Designing a minibinder against a CheW-like protein from Aminivibrio

An exposed β-strand poses two chemical problems for a binder. Its backbone needs hydrogen-bond partners in the right geometry, while the side chains around it need a surface of matching shape and polarity. The target here, a CheW-like domain-containing protein from Aminivibrio, presented a site made largely of strands, with valines and leucines lying near a histidine, an arginine and a glutamate.

The target sequence, which may be one domain of the protein, was: MRRPGREARRGDVDRDSYLVFVIDGRRFAMPCECVVHVAAAAELLEIPEAPPCVRGVANLGGEPVPVTDIRRRPNASFPEMELSDRFIFFRKGTHLCGLLADSVEGVESLAPGTAPLSLPSTHGEDREERTVLVAYEPGAEQGILIRSPDDLSPLTDRELQSIDRVVSSAGASS

The starting minibinder, 72 residues long, was: SLEEAVERIAREVLEKYPDVSEEELREALRRELSEVLELGYEFSFLPLKVNGEKIRVFVEVNGEYNFKVLKI

A model of the two together, with the target as the first chain:
Amino acid sequence: MRRPGREARRGDVDRDSYLVFVIDGRRFAMPCECVVHVAAAAELLEIPEAPPCVRGVANLGGEPVPVTDIRRRPNASFPEMELSDRFIFFRKGTHLCGLLADSVEGVESLAPGTAPLSLPSTHGEDREERTVLVAYEPGAEQGILIRSPDDLSPLTDRELQSIDRVVSSAGASS
Amino acid sequence: SLEEAVERIAREVLEKYPDVSEEELREALRRELSEVLELGYEFSFLPLKVNGEKIRVFVEVNGEYNFKVLKI
């Protein structure tokens, strides 16, 4: 993005534009630079051999795009899609990815900061202290978790390429 | 109408990029907004090429020909 914010002035907090969306009752945000399109959720072509997080493939203007669903699965199956669900299409490197969200709230100007995330360890010495990016809106009670494309699409480049080959070679359409 | 939407958005873009060709800007917007409507997108980044300048406009669609500019 060329000019995501305003020219900085003394005392101003740097802010960028983010698409804010909801998954499993939690608010997340992705940098707008990564977003390509947002559309109402629609029927997906299921691929049985796909990685477990892949709900199916969407037809985005003639291009097959894998859509991941990272919502909780209390019954070992994807939750049912609702009419209010949305697909967020975004870029991860050279790949186009989709993410199923419960809703999209819109675009907000946010100034994220780091916050520590310390998880209790039951065993072992691998006690890495993690940090997360969080932003708060004025008056909001909950923070917004800032996620990158890597955070939102767990698929590797190899997995993305494999899905592209399967869909393209089969001549599938959604 | 599509032309009314193109004119409104072009005006906003020209405020930030006053030196770009208005004719080329309107043509690019017409093409991109038509595609957004045809494909039913609710939010979309419009990649505009005007005078060799690359301009990205993020829009929200709130109905037929009802575009809200969220970011330029």
């Amino acid at each position: 993005m060329r000019r995501p914010g305003r020219e900085a002035r003394r005392g101003d907090v740097d802010r960028d534009s983010y698409l804010v969306f909801v998954i499993d009752g939690r608010r997340f945000a992705m940098p707008c630079e990564c977003v390509v399109h947002v559309a109402a959720a629609a029927e997906l072509l299921e691929i049985p051999e796909a990685p477990p997080c892949v709900r199916g493939v969407a037809n985005l203007g003639g291009e097959p795009v894998p859509v991941t669903d990272i919502r909780r699965r209390p019954n070992a199956s994807f939750p049912e899609m609702e009419l209010s669900d949305r697909f967020i299409f975004f870029r991860k490197g050279t790949h186009l990815c989709g993410l199923l969200a419960d809703s999209v709230e819109g675009v907000e100007s946010l100034a994220p900061g780091t916050a520590p995330l310390s998880l209790p360890s039951t065993h072992g010495e691998d006690r890495e202290e993690r940090t997360v990016l969080v932003a708060y809106e004025p008056g909001a009670e909950q923070g917004i978790l800032i996620r990158s494309p890597d955070d939102l699409s767990p698929l590797t480049d190899r997995e993305l390429q494999s899905i592209d080959r399967v869909v393209s070679s089969a001549g599938a359409s959604s | 109408s599509l032309e009314e939407a193109v004119e409104r958005i072009a005006r906003e873009v020209l405020e930030k990029y006053p030196d770009v060709s208005e004719e080329e800007l309107r043509e690019a917007l017409r093409r991109e907004l038509s595609e957004v409507l045809e494909l039913g997108y609710e939010f979309s980044f419009l990649p505009l090429k005007v005078n060799g300048e690359k301009i990205r406009v993020f829009v929200e669609v709130n109905g037929e020909y009802n575009f809200k500019v969220l970011k330029i």

All structures and binding effects described here were predicted by computation, and none was measured in a laboratory.

In the starting model, the binder's first strand paired with the target through backbone hydrogen bonds, from binder E42 and F43 to target V38 and from binder F45 to target V36. Side chains from this strand and from other parts of the binder met the surrounding surface. A script chose the substitutions, and each new design was built on and compared with the baseline, meaning the best design up to that point.

Design 1. According to the prediction, Y41V made the binder far worse at holding the target. Binder Y41 sat in the loop just before the first strand and rested against target H37 and L60. With valine there, the complex could not be modelled reliably. Valine is short and branches close to the backbone, so it may have lacked the reach to cover this patch. The baseline kept its tyrosine.

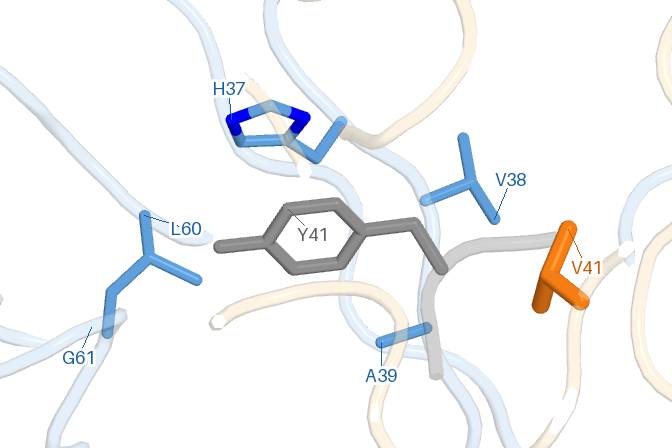
Y41V laid onto the baseline pose near target H37, A39 and L60, with the old side chain in gray, the new one in orange and target residues in blue. Only one of the repeated predictions is pictured each time, with dashes for its possible hydrogen bonds; the text follows the consensus of the predictions, so the two can differ.

Design 2. When E42K+I55K went into the binder, predicted affinity for the target fell steeply. Besides its backbone bond, binder E42 had formed a salt bridge with target R86, whereas I55, in the second strand, had no lasting contact with the target. No dependable binding arrangement emerged for the variant. Lysine at position 42 would turn an attraction to R86 into a repulsion, a plausible cause, although its effect could not be separated from that of I55K. Both were dropped.

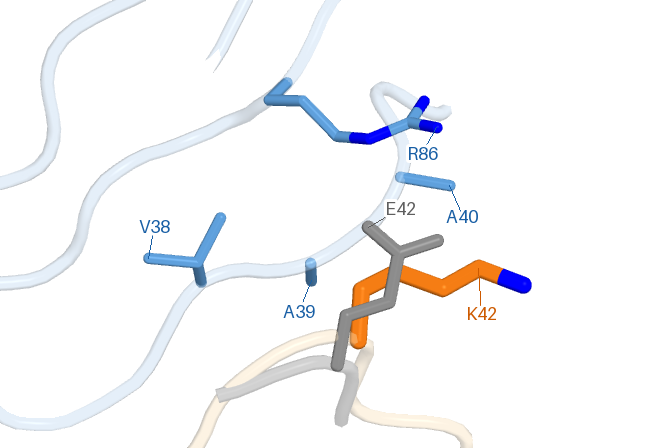
E42K with target V38, A39, A40 and R86.

Design 3. The K71I variant was predicted to be a far worse binder than the baseline. Binder K71, in the third strand, had lain against target S17, and after the substitution the binder's placement became uncertain. Isoleucine replaced a flexible, charged side chain with a stiffer, nonpolar one, but the contact with S17 did little to explain so large a loss. The baseline was unchanged.

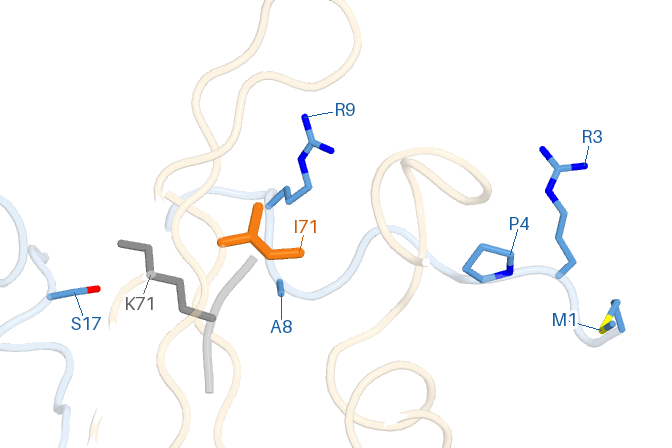
K71I with target S17 and residues near the target's N-terminus, including M1, R3 and R9.

Design 4. E53D, when placed in the baseline, shifted computed binding very unfavorably. Binder E53, in the second strand, had made no consistent contact with the target, and the variant yielded no trustworthy complex. Aspartate keeps the negative charge and is just one methylene group shorter. The contacts did not explain why this conservative substitution fared so badly, and it was discarded.

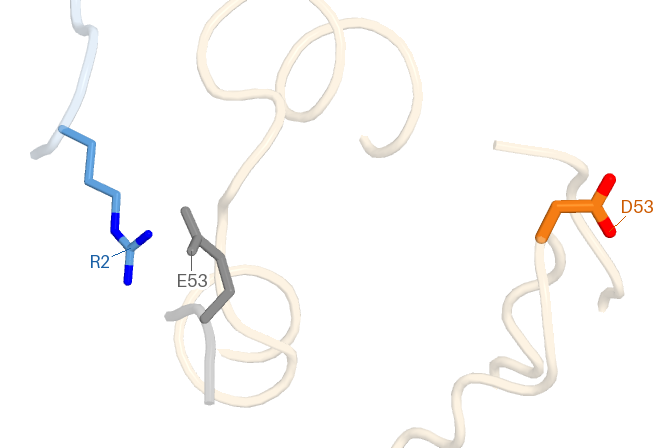
E53D laid onto the baseline pose, with target R2.

Design 5. According to the prediction, Y41M+F43R left the binder about as good at holding the target as before. Binder M41 preserved the tyrosine's contacts with target H37 and L60 and also reached A39, suggesting that a long, flexible side chain could serve where valine had not. In the first strand, binder F43 had covered target V38, V104 and G106. Arginine kept the backbone bond and the contacts with V38 and V104, but left G106 and brought its positive charge close to target R86. The binder also shifted: its E42 met target A39 and its F45 met target V35, while its F58 lost V35 and its L70 lost V107. These gains and losses may have cancelled out. Neither substitution was carried forward.

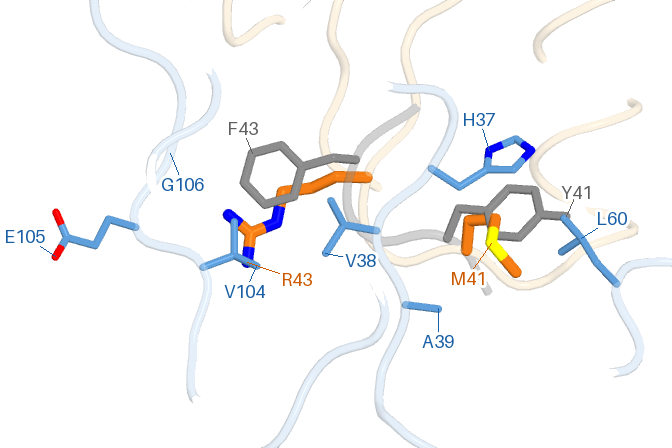
Y41M+F43R with target H37, V38, A39, L60, V104 and G106.

Design 6. With F43Y+S44F in the binder, expected affinity for the target dropped sharply. Binder F43 had occupied the nonpolar patch around target V38 and V104, and its strand neighbor S44 had hydrogen-bonded to target H37. The variant could not be placed with confidence. Tyrosine added a hydroxyl that might be costly to bury, while phenylalanine at position 44 removed a hydroxyl and added considerable bulk. Either could have been responsible, and neither was kept.

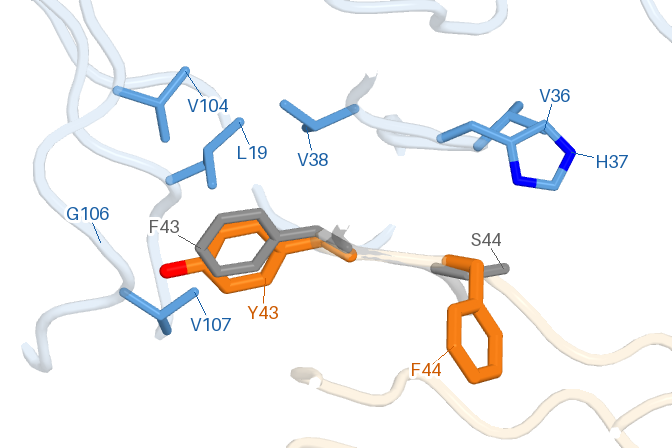
F43Y+S44F with target L19, H37, V38, V104 and V107.

Design 7. The E42A+F58R variant was modelled as a much poorer binder than the baseline. Binder F58, in the second strand, had nestled among target L19, C32, V35 and V107, a surface with little to offer a charged arginine. Alanine at position 42, meanwhile, could not form the salt bridge to target R86. No reliable bound structure was obtained, so both explanations remained inferences, and the pair was rejected.

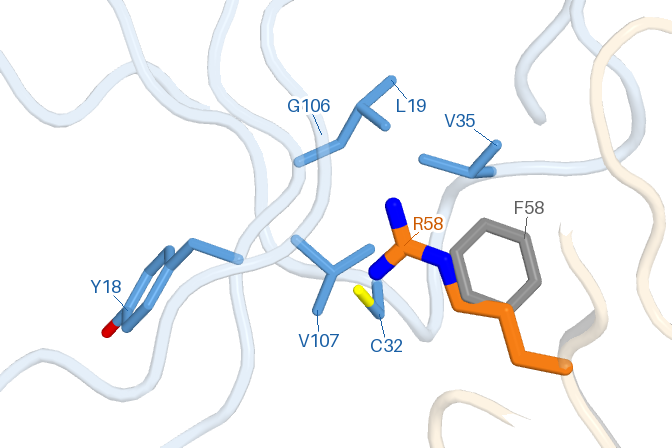
F58R laid onto the baseline pose, with target L19, C32, V35 and V107.

Design 8. L39E+K71F, once introduced into the baseline, moved predicted binding strongly for the worse. Binder L39, in the second helix, had leaned on target G61, and binder K71 on target S17. The model gave no clear position for the variant. Glutamate may have been a poor replacement for leucine against a glycine, where close contact would strip water from its charge, but the new ring at position 71 could also have contributed. The starting design remained the baseline.

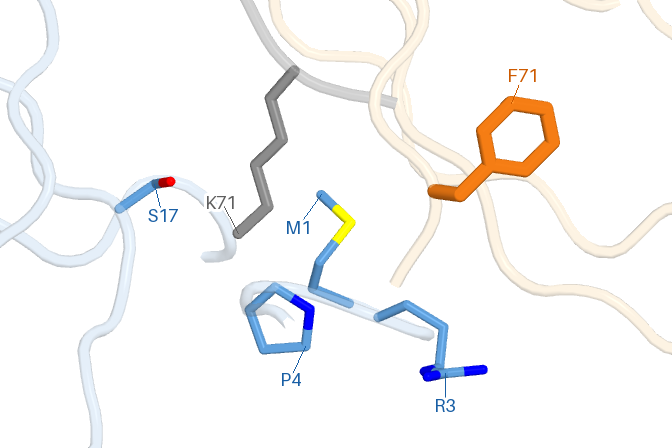
K71F laid onto the baseline pose, with target M1, R3, P4 and S17.

Design 9. According to the prediction, F45L+K68R made the binder better at holding the target. In the first strand, binder L45 kept the backbone hydrogen bond to target V36 and also settled against that valine, as the phenylalanine had not. Position 68, in the third strand, made no persistent target contact as either lysine or arginine, and the contact between binder K71 and target S17 disappeared. Leucine may have fitted the paired strands better, though neither substitution was tested alone. Both entered the new baseline.

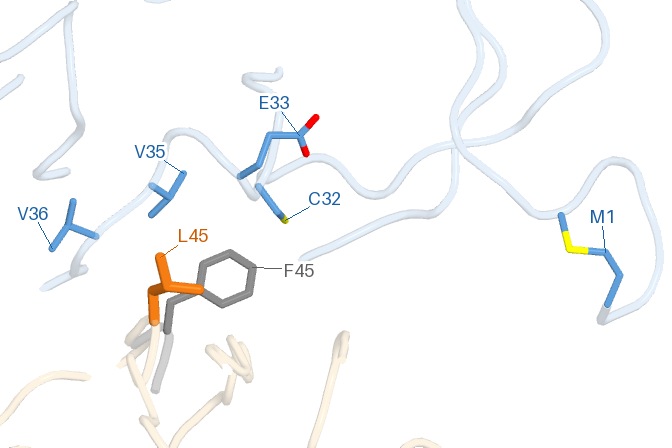
F45L with target C32, E33, V35 and V36.

Design 10. When F58L was put into the binder, computed affinity for the target fell. In this baseline, binder F58 spanned target C32, V35 and V107, whereas leucine reached only C32. Both side chains are hydrophobic, so the result suggested that this patch also called for the breadth of the ring. Phenylalanine stayed.

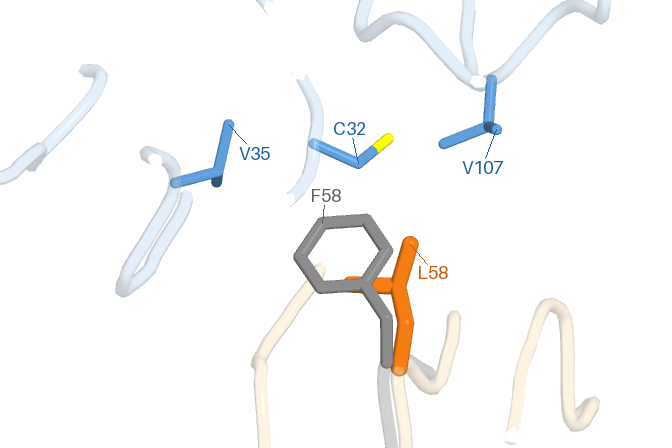
F58L with target C32, V35 and V107.

Design 11. The P47L variant was predicted to bind the target better than the baseline did. Position 47 lay in the binder's first strand, where neither proline nor leucine made a stable target contact, so the interface offered no direct explanation. Proline lacks a backbone NH and often distorts strands, and replacing it may have steadied the strand that paired with the target. P47L was carried forward with F45L+K68R.

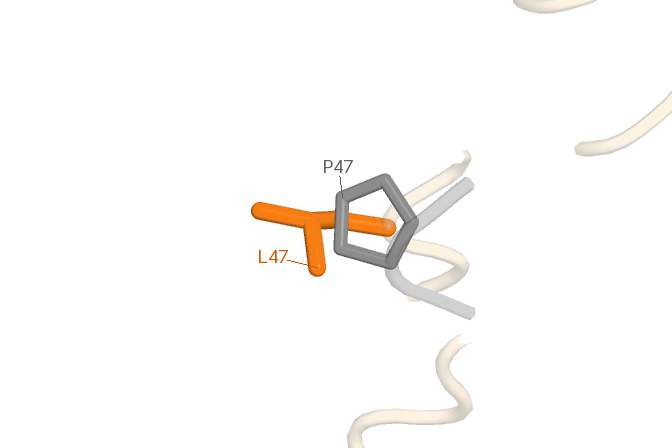
P47L, with no target residue close enough to be drawn.

Design 12. R56K, when placed in the baseline, left modelled binding about where it was. Binder R56, in the second strand, had only grazed target E33, and lysine made no regular contact. The positive charge was preserved, and the marginal contact apparently mattered little. The baseline retained arginine.

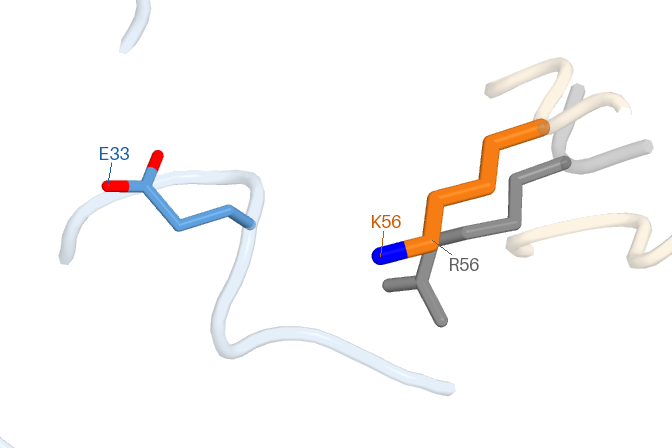
R56K with target E33.

Design 13. By the prediction, L45P+N62D left the binder far less able to hold the target. Binder L45 had both touched target V36 and hydrogen-bonded to its backbone, while N62, in the second strand, had no sustained target contact. No convincing complex was found for the variant. Proline cannot donate a backbone hydrogen bond and probably disrupted the strand pairing, although a cost from the new charge at position 62 could not be excluded. Both were set aside.

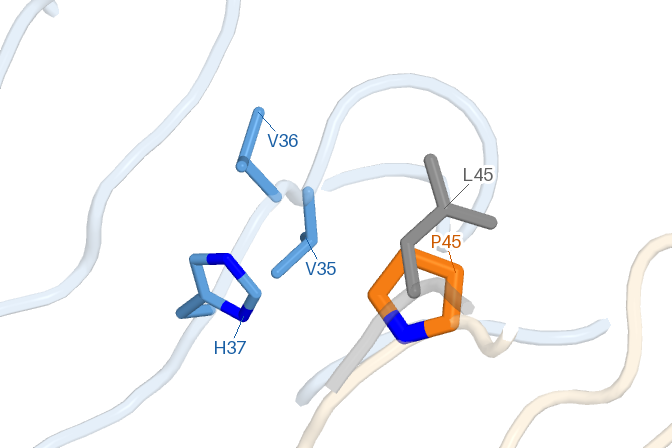
L45P with target V35, V36 and H37.

Design 14. When N51D was introduced, predicted affinity for the target fell a long way. Binder N51 sat in a loop with no steady hold on the target, and the variant's binding mode was unresolved. Aspartate is similar in shape but negatively charged, which might have disturbed the loop; the contacts themselves gave no explanation. Asparagine was kept.

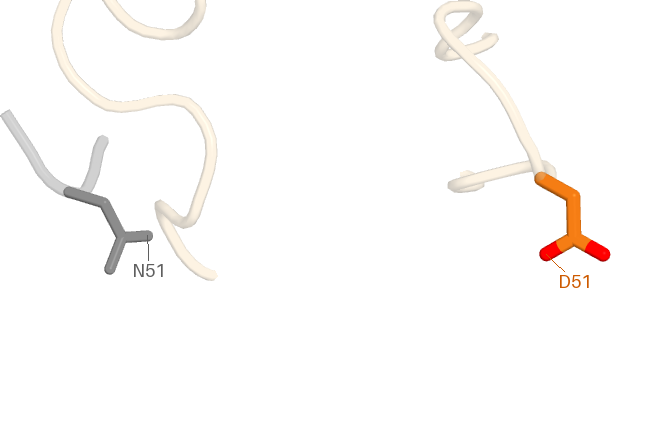
N51D laid onto the baseline pose, with no target residue near enough to be drawn.

Design 15. The L70F variant was computed to be a better binder than the baseline. In the third strand, binder F70 lay against target V107 just as leucine had, while a contact between binder Y41 and target A39 was lost. The larger ring may have covered the valine more fully, though it gained no new partner. L70F was adopted.

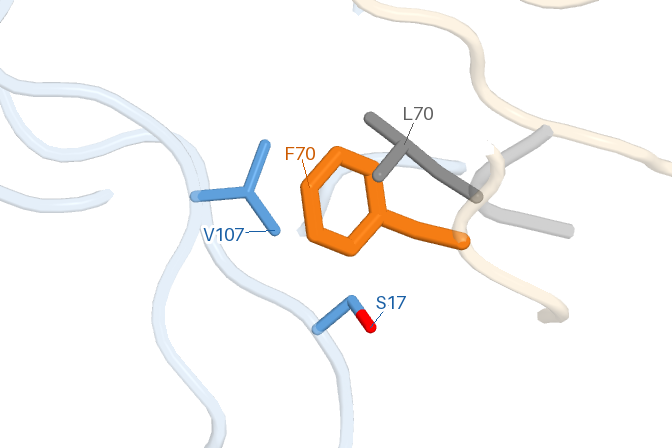
L70F with target S17 and V107.

The best design overall carried F45L+P47L+K68R+L70F and was predicted to bind far better than the starting design, with a confidently modelled interface. Its sequence was: SLEEAVERIAREVLEKYPDVSEEELREALRRELSEVLELGYEFSLLLLKVNGEKIRVFVEVNGEYNFRVFKI

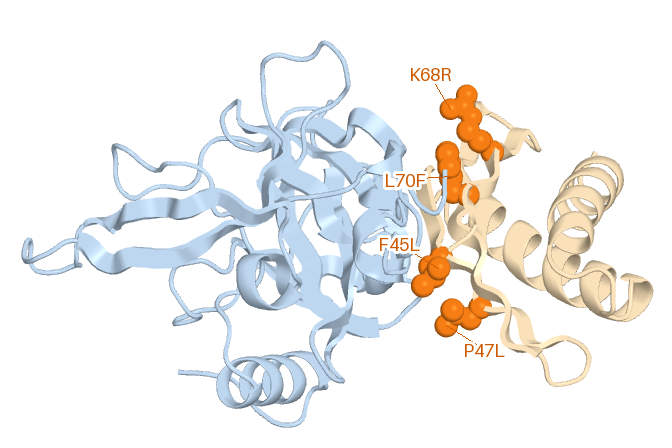
The final complex, with the target in pale blue, the binder in pale orange and the side chains of F45L+P47L+K68R+L70F as orange spheres.

The predictions favored a binder whose positions 42, 43 and 45 paired with the backbone of target V38 and V36. Along that strand, the best design used E42 for a salt bridge to target R86, the small, polar S44 for a hydrogen bond to target H37, and F43 to cover target L19, V38, V104, G106 and V107. Leucine was favored at position 47 and, in company with R68, at position 45. Position 41 appeared to need a side chain long enough to reach target H37 and L60; tyrosine served, and methionine was tolerated alongside F43R. Broad nonpolar rings were preferred at position 58, against target C32, V35 and V107, and at position 70, against V107. Binder I72 completed the final interface against target C32 and E33.

The predictions argued against shrinking positions 41 or 58 to valine or leucine, respectively, and against isoleucine at position 71. Less certainly, because these came in pairs, they disfavored removing the negative charge at 42, adding bulk at 43 and 44, putting proline at 45, and placing charges at 39 or 58. They also disfavored aspartate at binder positions 51 and 53, so a position without a target contact was not necessarily free to change.